The target was integrin beta-4: GSSGSSGSHDSRLTAGVPDTPTRLVFSALGPTSLRVSWQEPRCERPLQGYSVEYQLLNGGELHRLNIPNPAQTSVVVEDLLPNHSYVFRVRAQSQEGWGREREGVITIESQVSGPSSG

The starting nanobody, numbered sequentially along its chain, was: QVQLVESVGGLVQPGDSLRLSCAASGPTSGISGMAWFRQVPGKEREFVSHIFRGGRTIYADSVEGRFTISRDSAKRTVYLQMNTLAPEDTAAYYCAAVESKGGLIVIGDDLDSWGQGTLVTVSS

This is the structural model for those sequences.
């Protein structure tokens, strides 16, 4: 089996669930907000939407944004703390279930008034 | 482009410790920190730890308390001290340079500079 891969993205995967979203991109919209964008993953079945989950790294509360529109491949996230690291996870859904998530860790740096020029 | 070279990993027993290093050479303008990732065959790469330019550190939940990232700025080298290793820590470990883009630090997707990886195997 040379065509069998060691990953879970082969034909031995759950048929009909979406692949992992690709090209996870983050853009800061301000010190407490950002846009999360992704590329539509491959799926044998029609996509039904996405889930975007996030929480403070090593933190408590998990936040979930459900995106029932499969044509929507971005979302704005607000009320983030600057200089705090968040883990974001994005996955897609079909009628067969949820695919595997893609994860990113992000931090919005805050400009700290320090010894600039000085 | 910055070049990253990881130290040799190893085969160890559960409960052992191992230290990895990642030496950076070449241009480092724009680099805001260094990260470690790991990848188990058949799975996506996962974040392990990161050290910011100012020295602050962050860790994935699965390694917090057991792993420590540190930096020797004079040697341009980042270290990952891995204590209390368990079989689930078996993976290829990669160091990566992390850039800040307009004040945003993204660790996980599309990093531009990676080491070639080093295998750590913890016997079961």
């Amino acid at each position: 089996g040379s065509s069998g891969s060691s990953g879970s993205h082969d034909s031995r995967l759950t048929a009909g669930v979406p692949d992992t979203p690709t090209r996870l991109v983050f853009s800061a919209l301000g010190p407490t907000s950002l846009r999360v964008s992704w590329q539509e993953p491959r799926c044998e079945r029609p996509l039904q939407g996405y889930s975007v989950e996030y929480q403070l790294l090593n933190g408590g509360e998990l936040h979930r944004l459900n995106i029932p529109n499969p044509a929507q491949t971005s979302v704005v996230v607000e009320d983030l703390l600057p200089n705090h690291s968040y883990v974001f996870r994005v996955r897609a859904q079909s009628q067969e279930g949820w695919g595997r998530e893609r994860e990113g860790v992000i931090t919005i740096e805050s400009q700290v008034s320090g010894p600039s020029s000085g | 482009q910055v070049q990253l070279v990881e130290s040799v990993g190893g085969l160890v027993q559960p409960g052992d410790s191992l230290r990895l290093s990642c030496a950076a050479s070449g241009p480092t303008s724009g680099i805001s920190g260094m990260a470690w990732f790991r990848q188990v065959p058949g799975k996506e790469r996962e974040f392990v730890s990161h050290i910011f330019r100012g020295g602050r550190t962050i860790y994935a939940d699965s390694v917090e308390g057991r792993f420590t990232i540190s930096r020797d700025s004079a040697k341009r080298t980042v270290y990952l001290q891995m204590n209390t290793l368990a079989p689930e820590d078996t993976a290829a470990y990669y160091c990566a340079a992390v850039e800040s883009k307009g004040g945003l630090i993204v660790i996980g997707d599309d990093l531009d500079s990676w080491g070639q990886g080093t295998l750590v195997t913890v016997s079961s």

All structures and binding changes described here were predicted by computer, and none was measured at the bench.

The first mutant was I58Q/L104S. In the starting design, I58 of CDR2 lay against the target's L57 and S85, and L104 of CDR3 against its F26, S27 and I108. The predicted effect on binding was strongly negative. The mutant could not be placed reliably on the target. Both mutations traded a hydrophobic side chain for a polar one, which probably cost nonpolar contact, though their shares of the loss could not be separated.

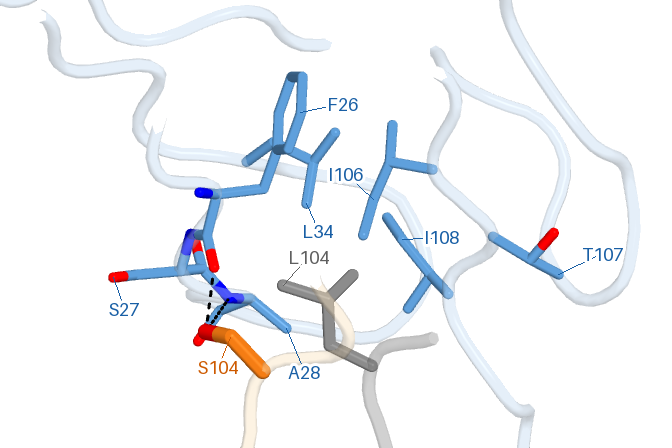
L104S, with the old side chain in gray, the new one in orange, and target residues including F26, S27 and I108 in blue. Dashes in these pictures mark polar contacts in a single prediction; a bond that most other predictions lack is treated as absent in the text.

F52Y/Y59V changed two CDR2 residues: F52, which rested on the target's T107, and Y59, whose backbone hydrogen-bonded to the target's N58. With these mutations, the nanobody became a much weaker predicted binder, and its position on the target was uncertain. The added hydroxyl at 52 may have been hard to accommodate, or valine may have disturbed the backbone at 59.

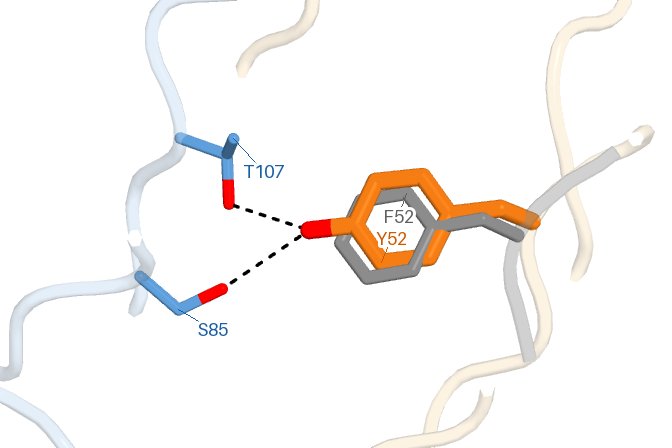
F52Y beside the target's S85 and T107.

V106T altered a CDR3 valine that sat against the target's F26 and I106. Compared with the parent, it likely lost on binding by a wide margin, and no dependable complex emerged. Threonine is nearly the same shape as valine, with a hydroxyl in place of a methyl, so the likely problem was a polar group pressed against a hydrophobic surface.

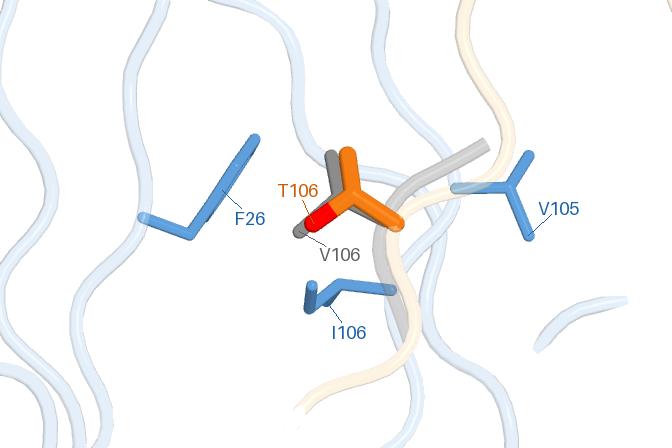
V106T with the target's F26, V105 and I106.

K101E/I107M combined two CDR3 mutations. K101 had no persistent contact with the target, while I107 made a backbone-to-backbone hydrogen bond with the target's V105 and also leaned on that residue. The computed effect on binding was sharply negative, with no well-defined binding mode. The longer, more flexible methionine may have fitted poorly, but the charge reversal at 101 could equally have unsettled the loop.

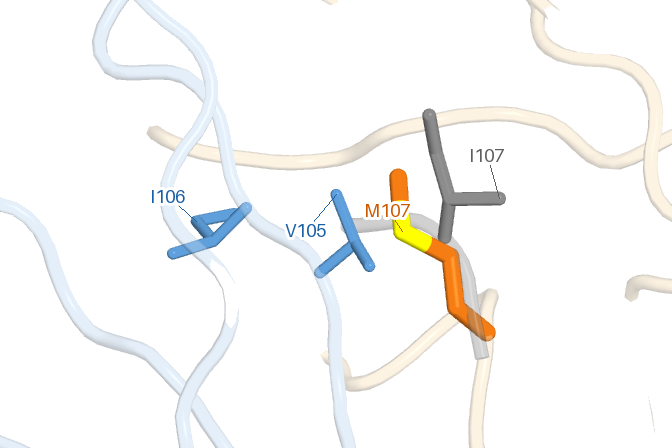
I107M next to the target's V105 and I106.

I105Y replaced a CDR3 isoleucine whose backbone paired with that of the target's T107 and whose side chain touched the target's E109. Once it was introduced, the nanobody was predicted to bind far more weakly and lacked a clear placement. Isoleucine branches at its β-carbon, which favors the extended backbone used in strand pairing. A bulky ring without that branch may have suited the site less well.

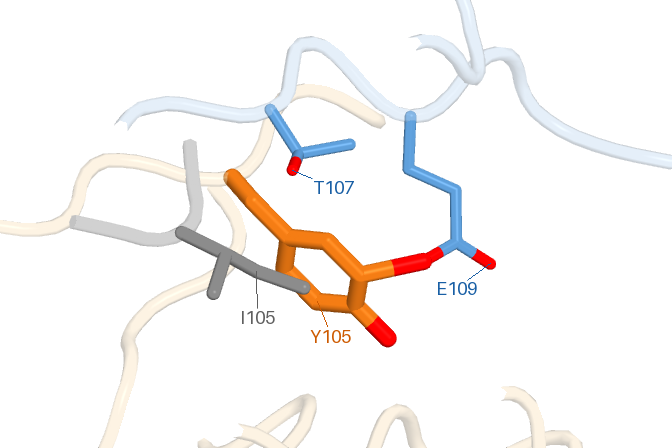
I105Y near the target's T107 and E109.

L104H/I107Y changed the leucine that met the target's F26, S27 and I108, along with the isoleucine paired with the target's V105. Against the parent, it likely lost heavily on binding. The prediction gave no trustworthy arrangement of the two proteins. Rigid, partly polar rings were plausibly poor substitutes for aliphatic side chains here, although either mutation alone might have caused the loss.

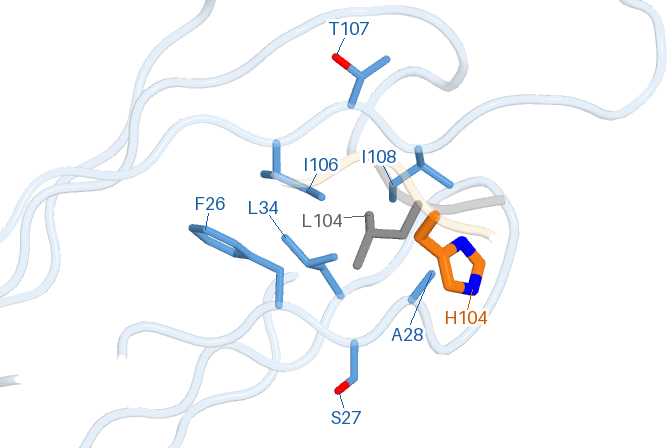
L104H among the target's F26, S27, A28 and I108.

F52I/R56Y returned to CDR2, where F52 contacted the target's T107 and R56 donated a hydrogen bond to the backbone of the target's N83. The modelled effect on binding was strongly negative, and the complex was poorly defined. Isoleucine lacks the flat face of phenylalanine, and tyrosine cannot reproduce arginine's charged tip, so either contact could have suffered.

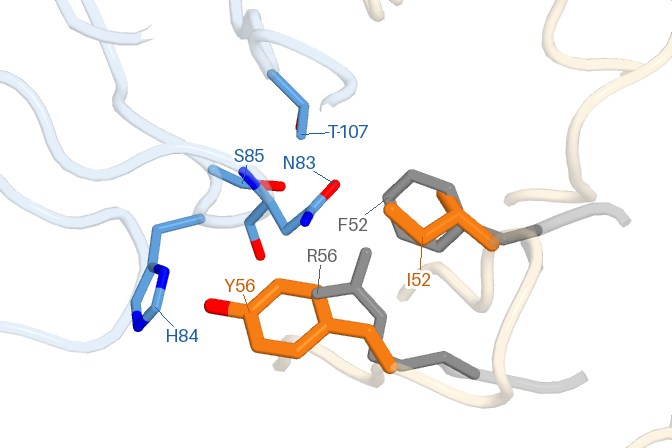
F52I and R56Y with the target's N83, H84, S85 and T107.

S100I replaced a CDR3 serine that hydrogen-bonded to the target's E109. With it, the nanobody became a weaker predicted binder, again without a reliable placement. Isoleucine has no hydroxyl to offer, and the loss probably came from putting a larger, nonpolar group beside a carboxylate.

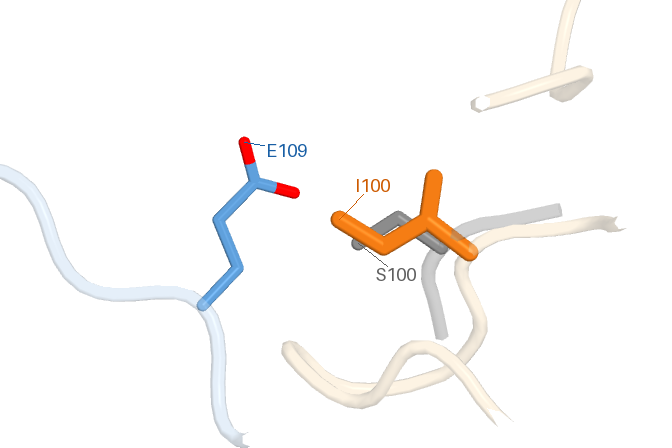
S100I beside the target's E109.

G103Y added a side chain to the CDR3 glycine whose backbone hydrogen-bonded to that of the target's E109. Set against the parent, it likely lost on binding. The backbone bond survived, and the tyrosine even made an additional contact with E109, so the contacts did not explain the result. The loop may have needed a conformation that glycine adopts more easily than other residues.

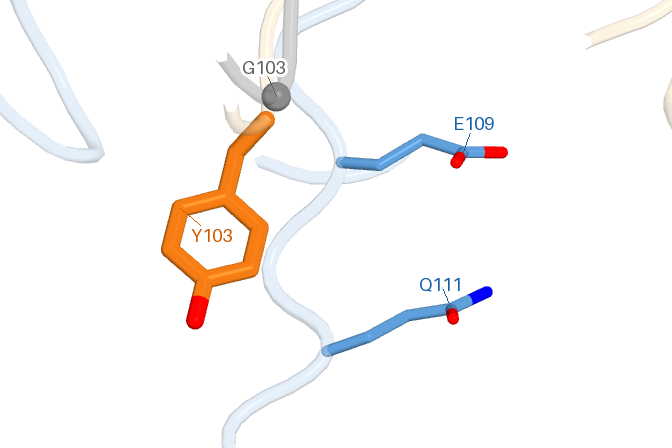
G103Y with the target's E109 and Q111.

I107L exchanged the isoleucine that lay on the target's V105, and paired with its backbone, for its isomer. The predicted effect on binding was strongly positive, and this mutant became the parent. L107 kept both interactions with V105, while elsewhere the binder's I58 lost touch with the target's S85. Nothing in those contacts accounted for so large a gain. Moving the branch one carbon outward may simply have let the side chain sit more comfortably against the valine.

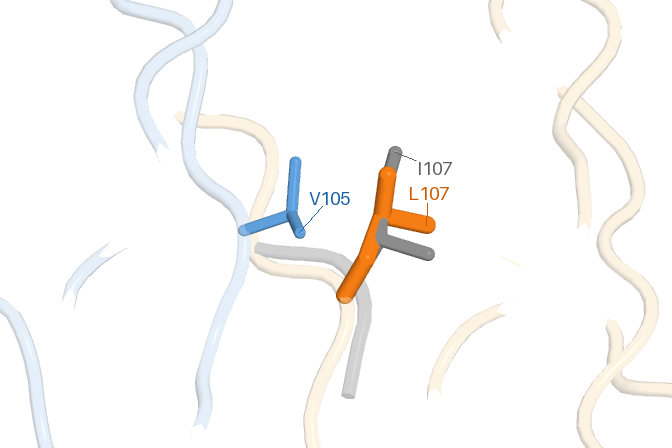
I107L against the target's V105.

L107P mutated the newly installed leucine, with its backbone bond and side-chain contact to the target's V105. Once proline was in place, the nanobody was expected to bind much more weakly, and no convincing complex was found. Proline has no amide hydrogen and restricts the backbone, so it probably disrupted the pairing between CDR3 and the target's strand.

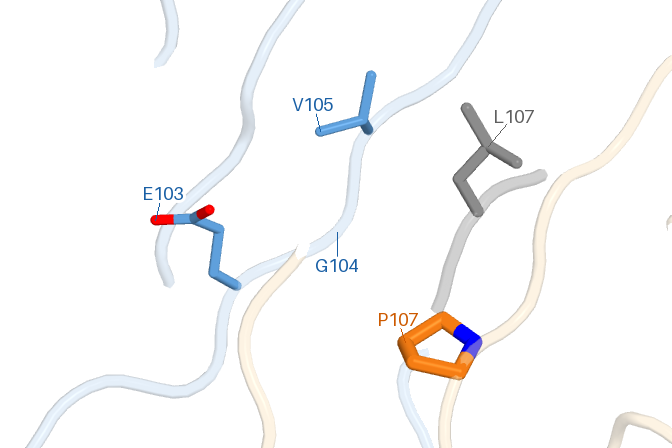
L107P, laid onto the parent's pose, with the target's E103, G104 and V105.

I105L made the isoleucine-to-leucine swap at the residue that paired with the target's T107 and touched its E109. Against the parent, it likely lost on binding by a large margin, leaving the binding mode unresolved. The swap that had helped at 107 therefore did not transfer to 105. Leucine preserved size and hydrophobicity but, like tyrosine, lacked the β-branch, which pointed to shape near the backbone as the requirement.

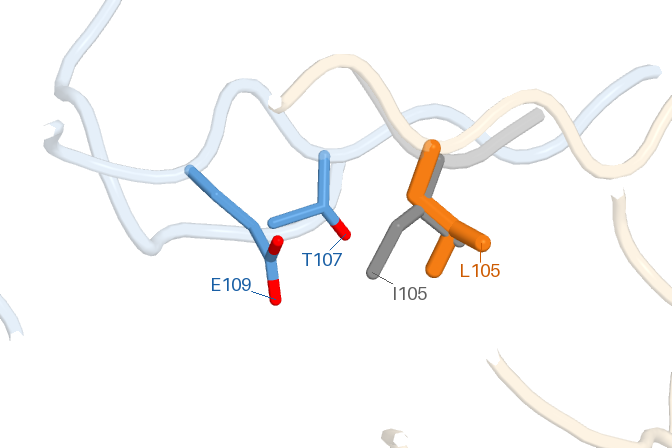
I105L near the target's T107 and E109.

I105T/D109W changed that same isoleucine together with D109 of CDR3, which formed a salt bridge with the target's R102. The computed effect on binding was negative, though the complex remained defined. T105 kept the backbone bond to the target's T107 and hydrogen-bonded to its E109, which the binder's F52 now also touched. W109 lay against R102 with no salt bridge. The surviving pose fitted the idea that a β-branch mattered at 105. The decline could have come from the lost charge pair, the smaller and more polar threonine, or both.

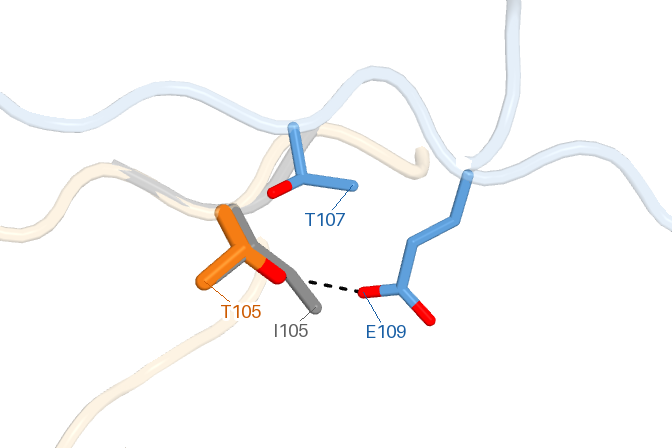
I105T with the target's T107 and E109.

F52T/I105Y altered two binder residues that met the target's T107, F52 through side-chain contact and I105 through its backbone. With both mutations, the nanobody became a far weaker predicted binder and had no reliable orientation on the target. I105Y alone had done as much in the earlier parent, so this said little about threonine at 52, except that it offered no rescue.

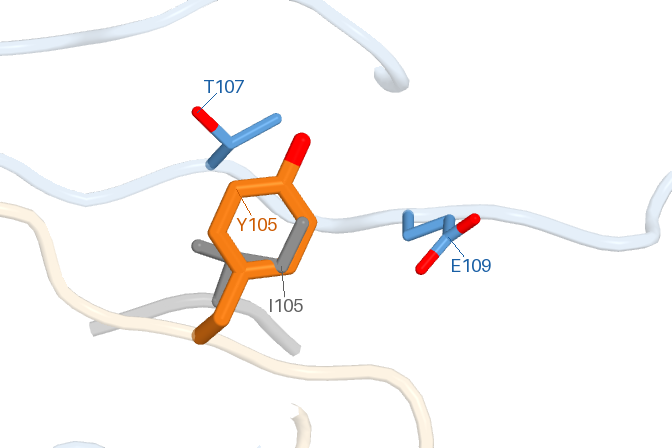
I105Y beside the target's T107 and E109.

R53K/I105L joined a conservative mutation at R53, a CDR2 residue with no lasting target contact, to a change at the isoleucine lying along the target's T107 and E109. Relative to the parent, it likely lost badly on binding, and its placement was uncertain. I105L had been enough to do this on its own, so there was no need to blame the lysine.

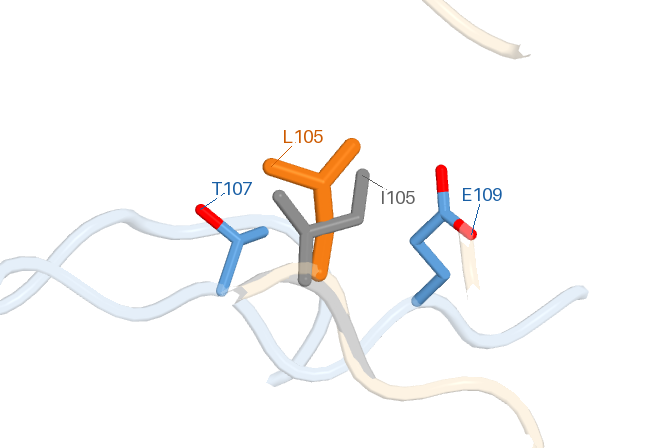
I105L with the target's T107 and E109.

G103L placed an aliphatic side chain on the glycine that bonded to the backbone of the target's E109. Its predicted effect on binding was negative. Like tyrosine before it, leucine kept the backbone bond and added contact with E109. That two quite different side chains behaved alike suggested that glycine's flexibility or small size was worth more than the extra contact.

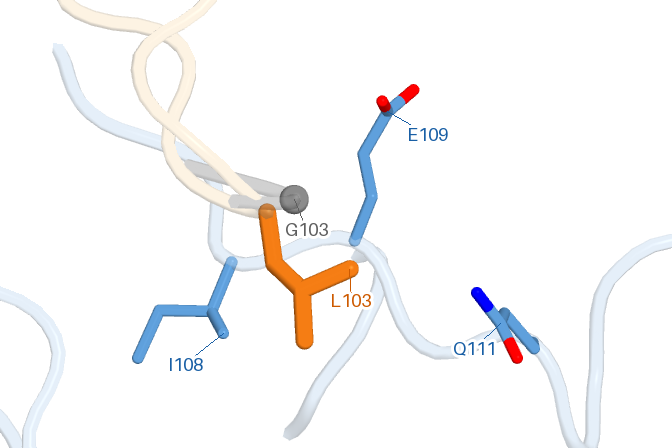
G103L near the target's I108, E109 and Q111.

G108N/D110E changed two CDR3 residues at the margin of the interface. G108 had no consistent contact with the target, and D110 only grazed the target's L24. Once these mutations were introduced, the nanobody became a tighter predicted binder, and both were kept. N108 hydrogen-bonded to the backbone of L24, and E110 formed a salt bridge with the target's R23, probably because glutamate reaches one methylene farther than aspartate. The binder's framework residue E44 also came against the target's R102, and the binder's L104 against the target's I106. The new polar interactions plausibly extended the interface without disturbing its core, but neither mutation was tried alone.

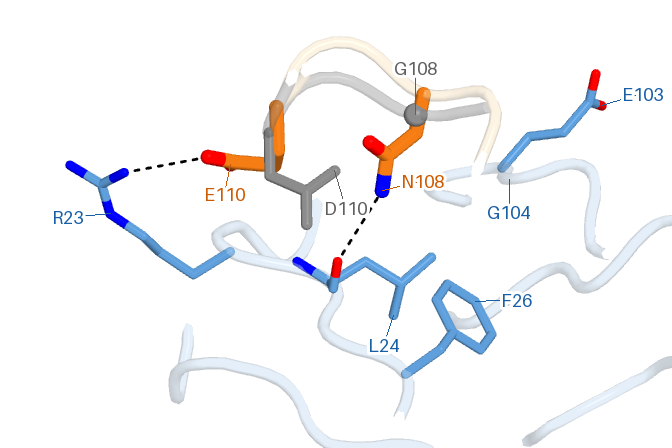
G108N and D110E with the target's R23, L24 and F26.

The best design overall was I107L/G108N/D110E, which had a confidently modelled interface and was predicted to bind far better than the starting nanobody: QVQLVESVGGLVQPGDSLRLSCAASGPTSGISGMAWFRQVPGKEREFVSHIFRGGRTIYADSVEGRFTISRDSAKRTVYLQMNTLAPEDTAAYYCAAVESKGGLIVLNDELDSWGQGTLVTVSS

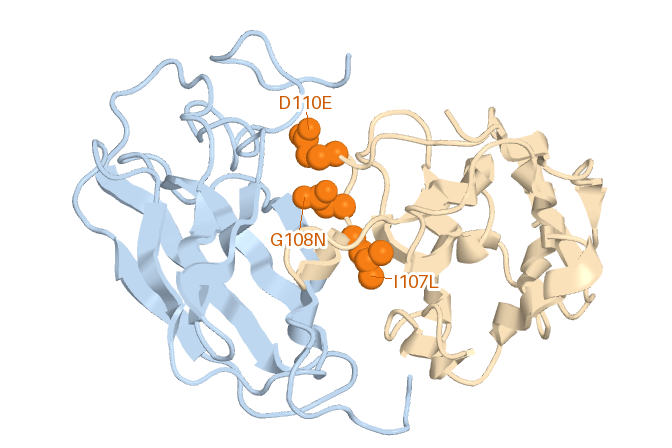
The final complex, with the target in pale blue, the binder in pale orange, and side chains that differ from the start as orange spheres.

Taken together, the predictions favored a CDR3 that ran as an extra strand beside the target, with the backbones of binder residues 103, 105 and 107 bonded to the target's E109, T107 and V105, respectively. Along that stretch they favored glycine at 103, β-branched isoleucine at 105 and leucine at 107. Nonpolar side chains suited the target's hydrophobic patch around F26 and I106, with valine at binder position 106 and, on the evidence of double mutants only, leucine at 104.

Around this core, the favored design offered polar partners: S100 for the target's E109, N108 for its L24 backbone, and the acidic D109 and E110 for its R102 and R23. Outside CDR3, the binder's F47, F52 and I58 covered the target's V105, T107 and L57, while Y59, D61 and E64 hydrogen-bonded to the target's N58, though none of these binder residues was tested singly. The predictions argued against proline in the paired strand, a polar group at 106, loss of the β-branch at 105, bulk at 103, and a hydrophobic replacement for the serine at 100.